The target is a DUF695 domain-containing protein from Pseudomonadota.

Target sequence: MEREILTYPISTEQMNDELSFMVEYFLNKGIEKCSLLFGFAWGNDYYPGNEWFDEEIELKKLVQKVRDVEASGTGALGRDDLFIKIAGLEFRFCNDSDMHIYFSKHNKDIEFFYSRWKQQGYQPAEWLKNQEKGPGERVGNPPEK

Starting binder, a helical miniprotein of 70 residues: MAELYALVEEMRVLSIALRYKALAVVADRFERLLNDAVARGEGSPKERQLFYAALHKSRVKAEVYGPNEQ

A model of the two together, with the target as the first chain:
Amino acid sequence: MEREILTYPISTEQMNDELSFMVEYFLNKGIEKCSLLFGFAWGNDYYPGNEWFDEEIELKKLVQKVRDVEASGTGALGRDDLFIKIAGLEFRFCNDSDMHIYFSKHNKDIEFFYSRWKQQGYQPAEWLKNQEKGPGERVGNPPEK
Amino acid sequence: MAELYALVEEMRVLSIALRYKALAVVADRFERLLNDAVARGEGSPKERQLFYAALHKSRVKAEVYGPNEQ
Repeated sequence: MEREILTYPISTEQMNDELSFMVEYFLNKGIEKCSLLFGFAWGNDYYPGNEWFDEEIELKKLVQKVRDVEASGTGALGRDDLFIKIAGLEFRFCNDSDMHIYFSKHNKDIEFFYSRWKQQGYQPAEWLKNQEKGPGERVGNPPEK
Repeated sequence: MAELYALVEEMRVLSIALRYKALAVVADRFERLLNDAVARGEGSPKERQLFYAALHKSRVKAEVYGPNEQ
């Protein structure tokens, strides 16, 4: 996934609201499962043998799962990375209090979340990797041979 | 593991260059997590991936929002 949109830093309360909103949004679209990964800080004590792995879970259970892991004392939403893969997108609820969505091609889900983030005052933006030269500098002859 | 510690130091350097103090706090926290993993004998490819992901998103945030620290 080579494209991403992101937010300005938000509060922990806002991030919890956004996790819940993401769940409801995709449930309303008939999506029932997601891939869950607890990031670096969470995983030291959560995953057996410190072997991080993506786990598939029911989307309806995601919020409670995050709460249960927080209760174990290993991490917290908004302080530790949470990775959710769903509907061909990757949501990251980040350790420095922002959110990112990674995607390959623009679609209606990206339009929706960008618009929502704007309405909520999160100051969303799209970031593309800095372009070095562009193909034009090497506008050229066919490959030599 | 030396590669991951070099990335932590890169985050600290970026925090100074961009006047983004929160990035240094993240770097300090990640260094402590790396120390714990080394003490346990861990250094999996997944740990590297997660650390690269954290560095990338912090760089992106700093580039997009600049020196704004809220």

The site is a surface of strands and loops, with aromatic side chains (Tyr8, Phe40, Trp52, Trp127) and several acidic ones (Asp81, Asp96, Asp98). The starting binder meets it mainly through its third helix. Every structure and binding outcome here is computed, not measured. Each mutant is made from, and compared with, the working design, meaning the best design so far.

## Mutant 1

How does glutamine in place of the binder's Ala54 alter the interaction with the target?

Prediction: The interaction is greatly enhanced. Alanine, on helix 3, only grazes the target's Asp81 and Asn95, whereas the longer, polar glutamine hydrogen-bonds to Asn95. That bond probably helps, as may new ones from binder Tyr20 to target Ser97 and from the backbone of binder Leu18 to target Tyr8. This mutant becomes the working design.

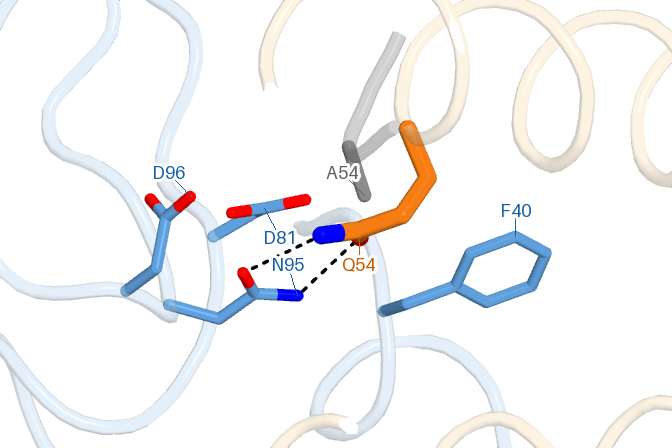
Glutamine (orange) in place of Ala54 (gray), with the target's Phe40, Asp81, Asn95 and Asp96 in blue. Dashes in these pictures mark polar contacts in a single prediction; the discussion ignores those that don't recur across predictions.

## Mutant 2

What are serine in place of Ala22 and glutamate in place of Gln49 likely to do to binding?

Prediction: Likely diminish it. Neither original residue holds the target. The serine on helix 2 just brushes target Asp96, and the glutamate on helix 3 finds no partner. Binder Lys57 loses its salt bridge to Asp96, a possible cause that cannot be assigned to either edit.

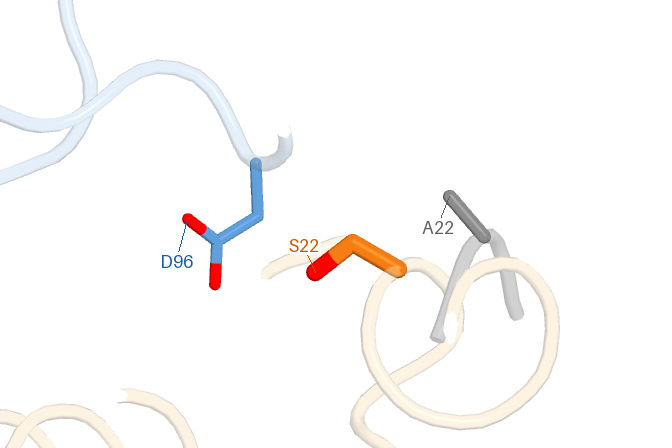
Serine in place of Ala22 near target Asp96, with the old binder laid onto the new pose.

## Mutant 3

Is binding enhanced by arginine in place of Tyr52 and lysine in place of Pro67?

Prediction: No, diminished. Neither helix 3 position has a lasting target contact before or after. Binder Tyr20 stops resting against target Ser97, but the contacts offer little explanation.

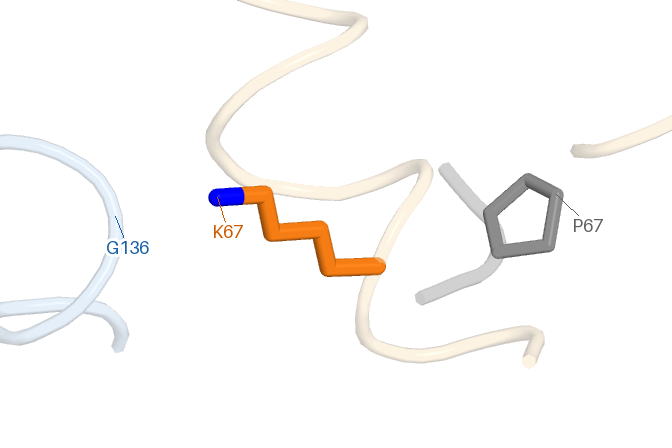
Lysine in place of Pro67, with target Gly136.

## Mutant 4

Is a mutant with glutamate in place of Asp36 and lysine in place of Pro67 worth synthesizing for tighter binding?

Prediction: No, it probably binds worse. Position 36, on helix 2, and position 67 engage the target in neither form. The effect may be indirect, since binder Lys57 loses its salt bridge to target Asp96 and binder Lys61 no longer lies against that residue.

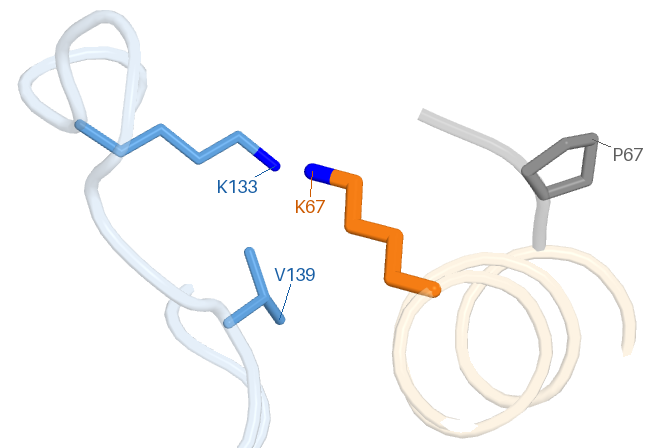
Lysine in place of Pro67, with target Lys133 and Val139 and the old binder laid onto the new pose.

## Mutant 5

How do alanine in place of Val38 and glutamine in place of Glu47 alter the interaction?

Prediction: It is greatly diminished. Position 38, on helix 2, has no steady partner on the target. Glu47, on helix 3, lies against target Phe40 and Trp52, while glutamine keeps only Trp52. The hydrogen bonds gained earlier by binder Leu18 and Tyr20 also disappear. This mutant alone cannot separate the two edits.

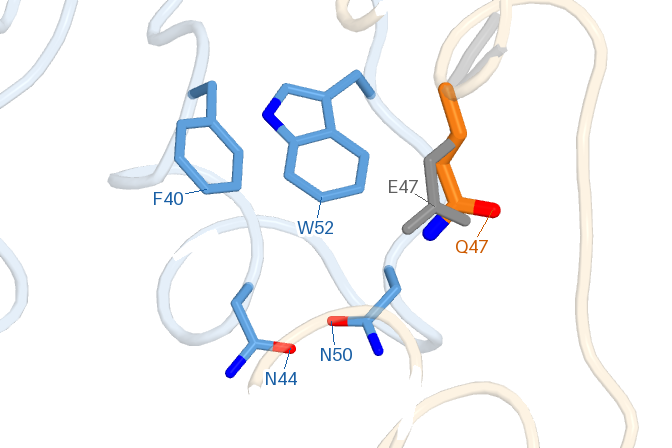
Glutamine in place of Glu47, with target Phe40, Asn44, Asn50 and Trp52.

## Mutant 6

What is glutamine in place of Glu47, by itself, likely to do to binding?

Prediction: Likely diminish it greatly. Glutamine again keeps target Trp52 and loses Phe40, while binder Leu18 and Tyr20 lose their hydrogen bonds to target Tyr8 and Ser97. Glutamine is about the size of glutamate, so removing the charge seems to change how this working design sits on the target.

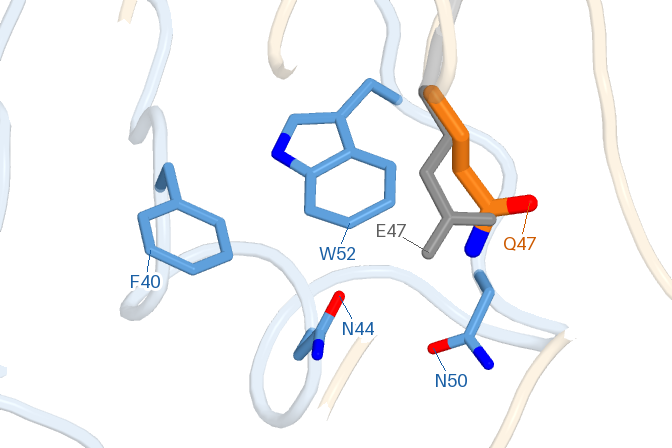
Glutamine in place of Glu47, shown with the target's Phe40, Asn44, Asn50 and Trp52.

## Mutant 7

Is binding enhanced by alanine in place of Val38 alone?

Prediction: No, diminished. Neither side chain steadily touches the target, yet the backbone of binder Leu18 loses its hydrogen bond to target Tyr8. The smaller side chain may alter the binder's own packing, though the contacts do not establish this.

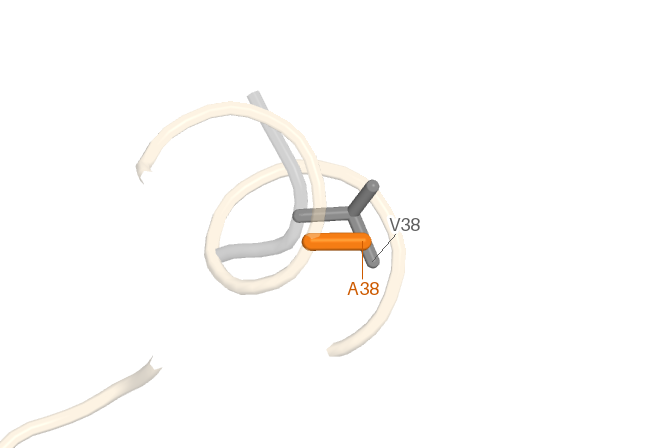
Alanine in place of Val38, with no target residue close enough to draw.

## Mutant 8

For tighter binding, is it worth making a mutant with glutamate in place of Asp36 and glutamine in place of Glu47?

Prediction: Yes, likely worth it, as the expected gain is large. Position 36 still has no target partner, and Gln47 again keeps only Trp52, but the binder shifts its pose. Helix 1 joins the interface, with Tyr5 against target Phe40 and Glu9 in a salt bridge with target Arg79. These gains apparently outweigh the lost Leu18 and Tyr20 hydrogen bonds and the approach of binder Arg12 to the similarly charged Arg79.

Gln47 fares badly alone, and Glu36 fares poorly alongside Lys67, so the benefit seems to depend on the combination. The contacts do not reveal why it moves the binder. This mutant becomes the working design, carrying Glu36, Gln47 and Gln54.

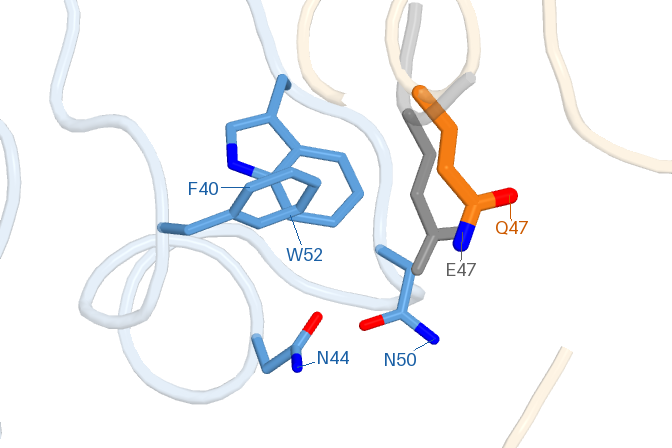
Glutamine in place of Glu47, drawn with target Phe40, Asn44, Asn50 and Trp52.

## Mutant 9

How does tyrosine in place of Leu50 alter the interaction?

Prediction: The interaction is diminished. Leucine, on helix 3, nestles among target Gly39, Phe40, Trp52 and Phe83, and tyrosine retains only Phe40. Nearby, binder Lys46 loses target Leu37 and its salt bridge to Asp54. A rigid ring with a polar tip probably fits this hydrophobic patch less well than leucine.

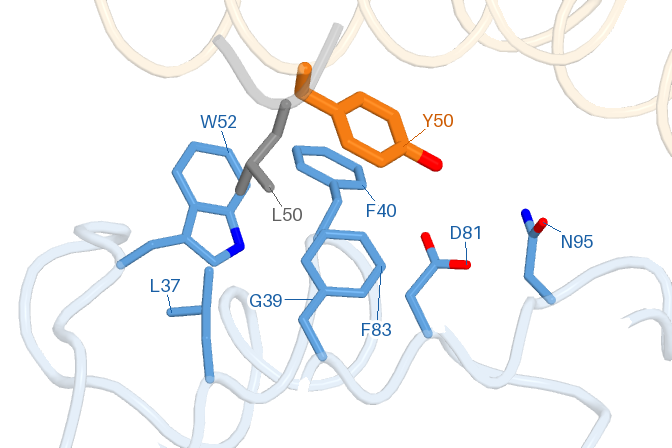
Tyrosine in place of Leu50, among target residues including Gly39, Phe40, Trp52 and Phe83.

## Mutant 10

What is tryptophan in place of Phe51 likely to do to binding?

Prediction: Likely diminish it greatly. Phenylalanine, on helix 3, rests against target Phe40, while tryptophan makes no lasting contact. The pose changes, and binder Tyr5 and Glu9 lose target Phe40 and Arg79. The larger ring system may not fit the arrangement that brings helix 1 to the target.

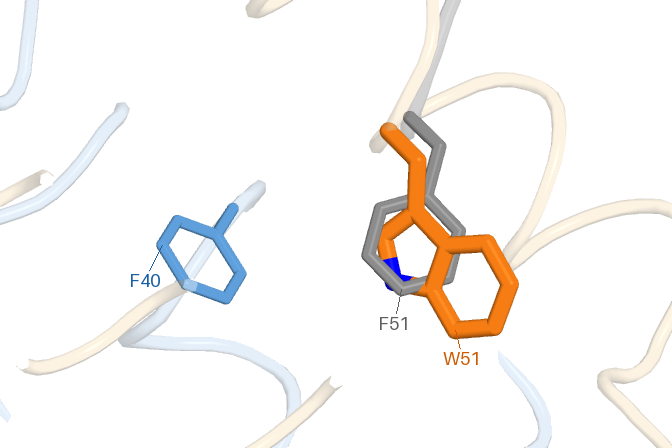
Tryptophan in place of Phe51, with target Phe40.

## Mutant 11

Is binding enhanced by lysines in place of both Glu9 and Glu63?

Prediction: No, greatly diminished. In the working design, Glu9 on helix 1 pairs with target Arg79, and Glu63 on helix 3 hydrogen-bonds to target Trp127. The mutant cannot be placed reliably, so its contacts are unknown. Repulsion between Lys9 and Arg79 is plausible, but either charge reversal could be responsible.

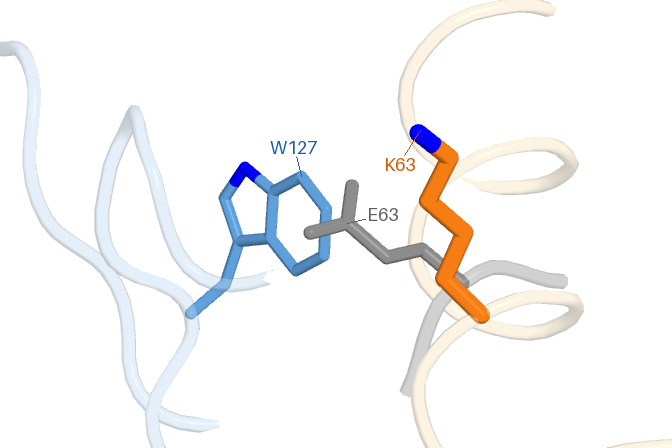
Lysine in place of Glu63, with target Trp127.

## Mutant 12

Is a mutant with valine in place of Ser15 and tyrosine in place of Leu50 worth synthesizing for tighter binding?

Prediction: No, it probably binds worse. Ser15, on helix 1, hydrogen-bonds to target Asp96, whereas valine, lacking a hydroxyl, only leans on it. Tyr50 again keeps just Phe40 of leucine's partners. Since the tyrosine is unfavorable alone, the valine's share is uncertain.

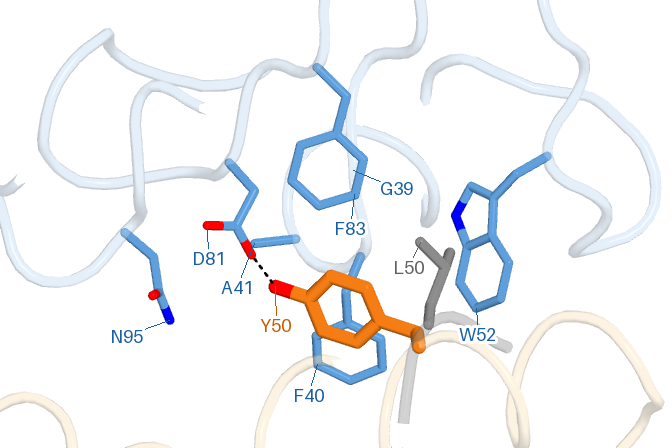
Tyrosine in place of Leu50, with target residues including Gly39, Phe40, Ala41, Trp52 and Phe83.

## Mutant 13

How do aspartates in place of both Glu36 and Gln54 alter the interaction?

Prediction: It is greatly diminished, and no dependable pose emerges. In the working design, Gln54 touches target Phe40 and hydrogen-bonds to target Asp81, which an aspartate would probably repel. Glu36 has no target partner, but reverting it alone recreates the unfavorable mutant 6, so the loss cannot be pinned on position 54.

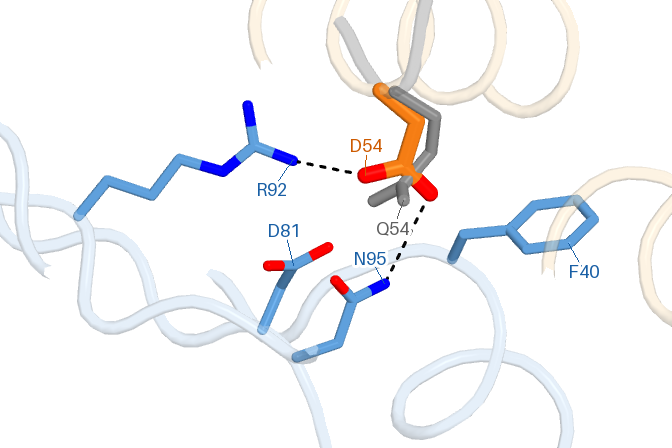
Aspartate in place of Gln54, with target Phe40, Asp81, Arg92 and Asn95.

## Mutant 14

What is methionine in place of Phe51 likely to do to binding?

Prediction: Likely diminish it greatly. Methionine fails to keep the contact with target Phe40, the binder moves, and its Tyr5 and Glu9 again lose their partners. A flexible chain and a larger aromatic both fall short, suggesting that phenylalanine's shape matters beyond its hydrophobicity.

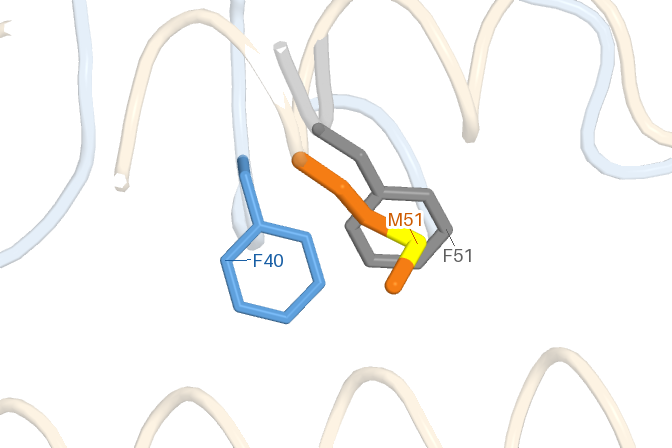
Methionine in place of Phe51, with target Phe40.

## Mutant 15

Is binding enhanced by aspartate in place of Glu9 and threonine in place of Glu63?

Prediction: No, essentially unaltered. The shorter side chains give up the salt bridge to target Arg79 and the hydrogen bond to target Trp127. Binder Arg12 also leaves Arg79, which may compensate by easing repulsion. These contacts look dispensable, so mutant 11 more likely suffers from its added positive charges. The working design stays as it is.

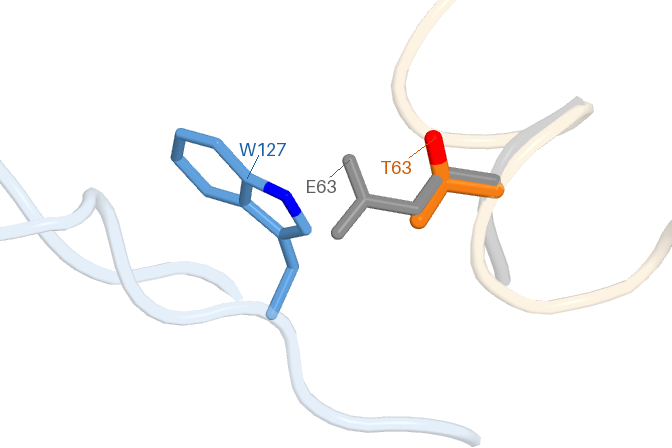
Threonine in place of Glu63, with target Trp127.

## Mutant 16

If the goal is tighter binding, is glutamate in place of Tyr65 worth making?

Prediction: No, it probably binds worse. Tyr65, late in helix 3, lies against target Leu6, Thr7, Tyr8 and Ala125 and hydrogen-bonds to the backbone of Leu6 and Gln123. Glutamate touches and hydrogen-bonds to Tyr8 only, apparently too little to replace a broad ring and its hydroxyl.

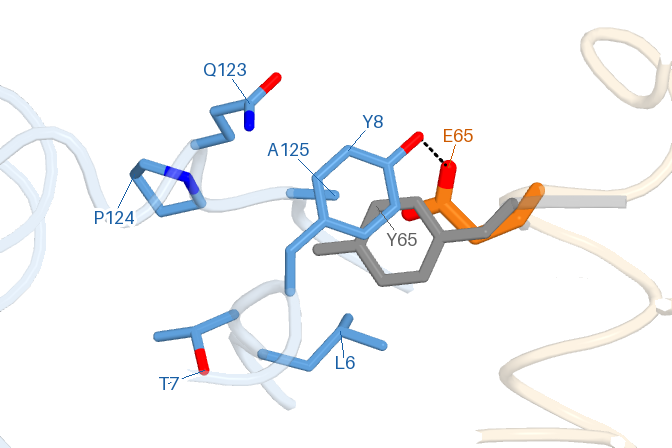
Glutamate in place of Tyr65, with target Leu6, Thr7, Tyr8, Gln123, Pro124 and Ala125.

## Mutant 17

How does arginine in place of Val60 alter the interaction?

Prediction: The interaction is greatly diminished. Valine, on helix 3, sits against target Glu4, Leu6 and Trp127. With arginine there is no trustworthy pose to inspect. A long, charged side chain probably cannot fit this largely nonpolar spot, even with Glu4 nearby.

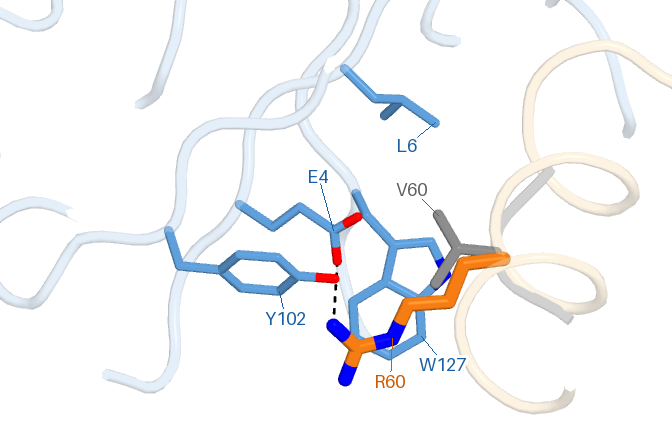
Arginine in place of Val60, with target Glu4, Leu6, Tyr102 and Trp127.

## Mutant 18

What are isoleucine in place of Ser15 and lysine in place of Gln54 likely to do to binding?

Prediction: Likely diminish it. Isoleucine touches target Asp96 but loses serine's hydrogen bond. Lysine keeps target Phe40, trades glutamine's hydrogen bond to Asp81 for a salt bridge, and hydrogen-bonds to Asn95. Meanwhile, binder Glu9 and Arg12 leave target Arg79. The losses along helix 1 may outweigh the lysine's new contacts, but neither edit is tested alone.

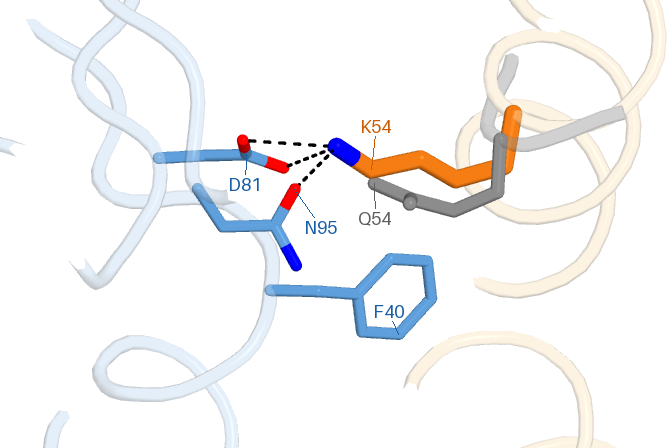
Lysine in place of Gln54, with target Phe40, Asp81 and Asn95.

## What the target wants

The best design overall is mutant 8, predicted to bind far better than the start. It has glutamate in place of Asp36 and glutamines in place of Glu47 and Ala54.

Final sequence: MAELYALVEEMRVLSIALRYKALAVVADRFERLLNEAVARGEGSPKQRQLFYAQLHKSRVKAEVYGPNEQ

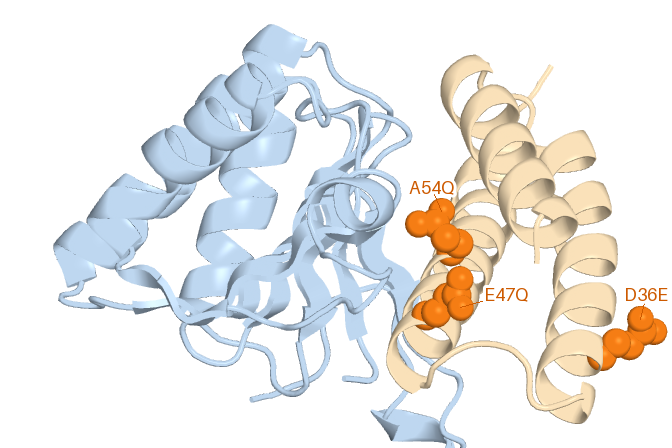
The final complex, with the target pale blue, the binder pale orange and side chains that differ from the start as orange spheres.

The predictions favor an interface carried by helix 3, with closely fitted nonpolar side chains. They prefer leucine at binder position 50 for the patch around target Phe40 and Trp52, phenylalanine at 51 against Phe40, a compact valine at 60 against Leu6 and Trp127, and tyrosine at 65 for both packing and backbone hydrogen bonds.

Toward the target's acidic residues, they favor hydrogen-bond donors, most clearly glutamine at 54. Binder Lys46, Lys57 and Lys61 supply modelled salt bridges, though none is edited here. Glu36 and Gln47 are favored as a pair, in a pose that brings Tyr5 and Ser15 of helix 1 onto target Phe40 and Asp96. Positions 9 and 63 tolerate aspartate and threonine together.

The predictions argue against bulkier residues at 50, 51 and 60, methionine at 51, glutamate at 65, alanine at 38, and Gln47 without Glu36. With less certainty, because the edits come in pairs, they also disfavor lysines at 9 and 63, a nonpolar residue at 15, and a charge of either sign at 54.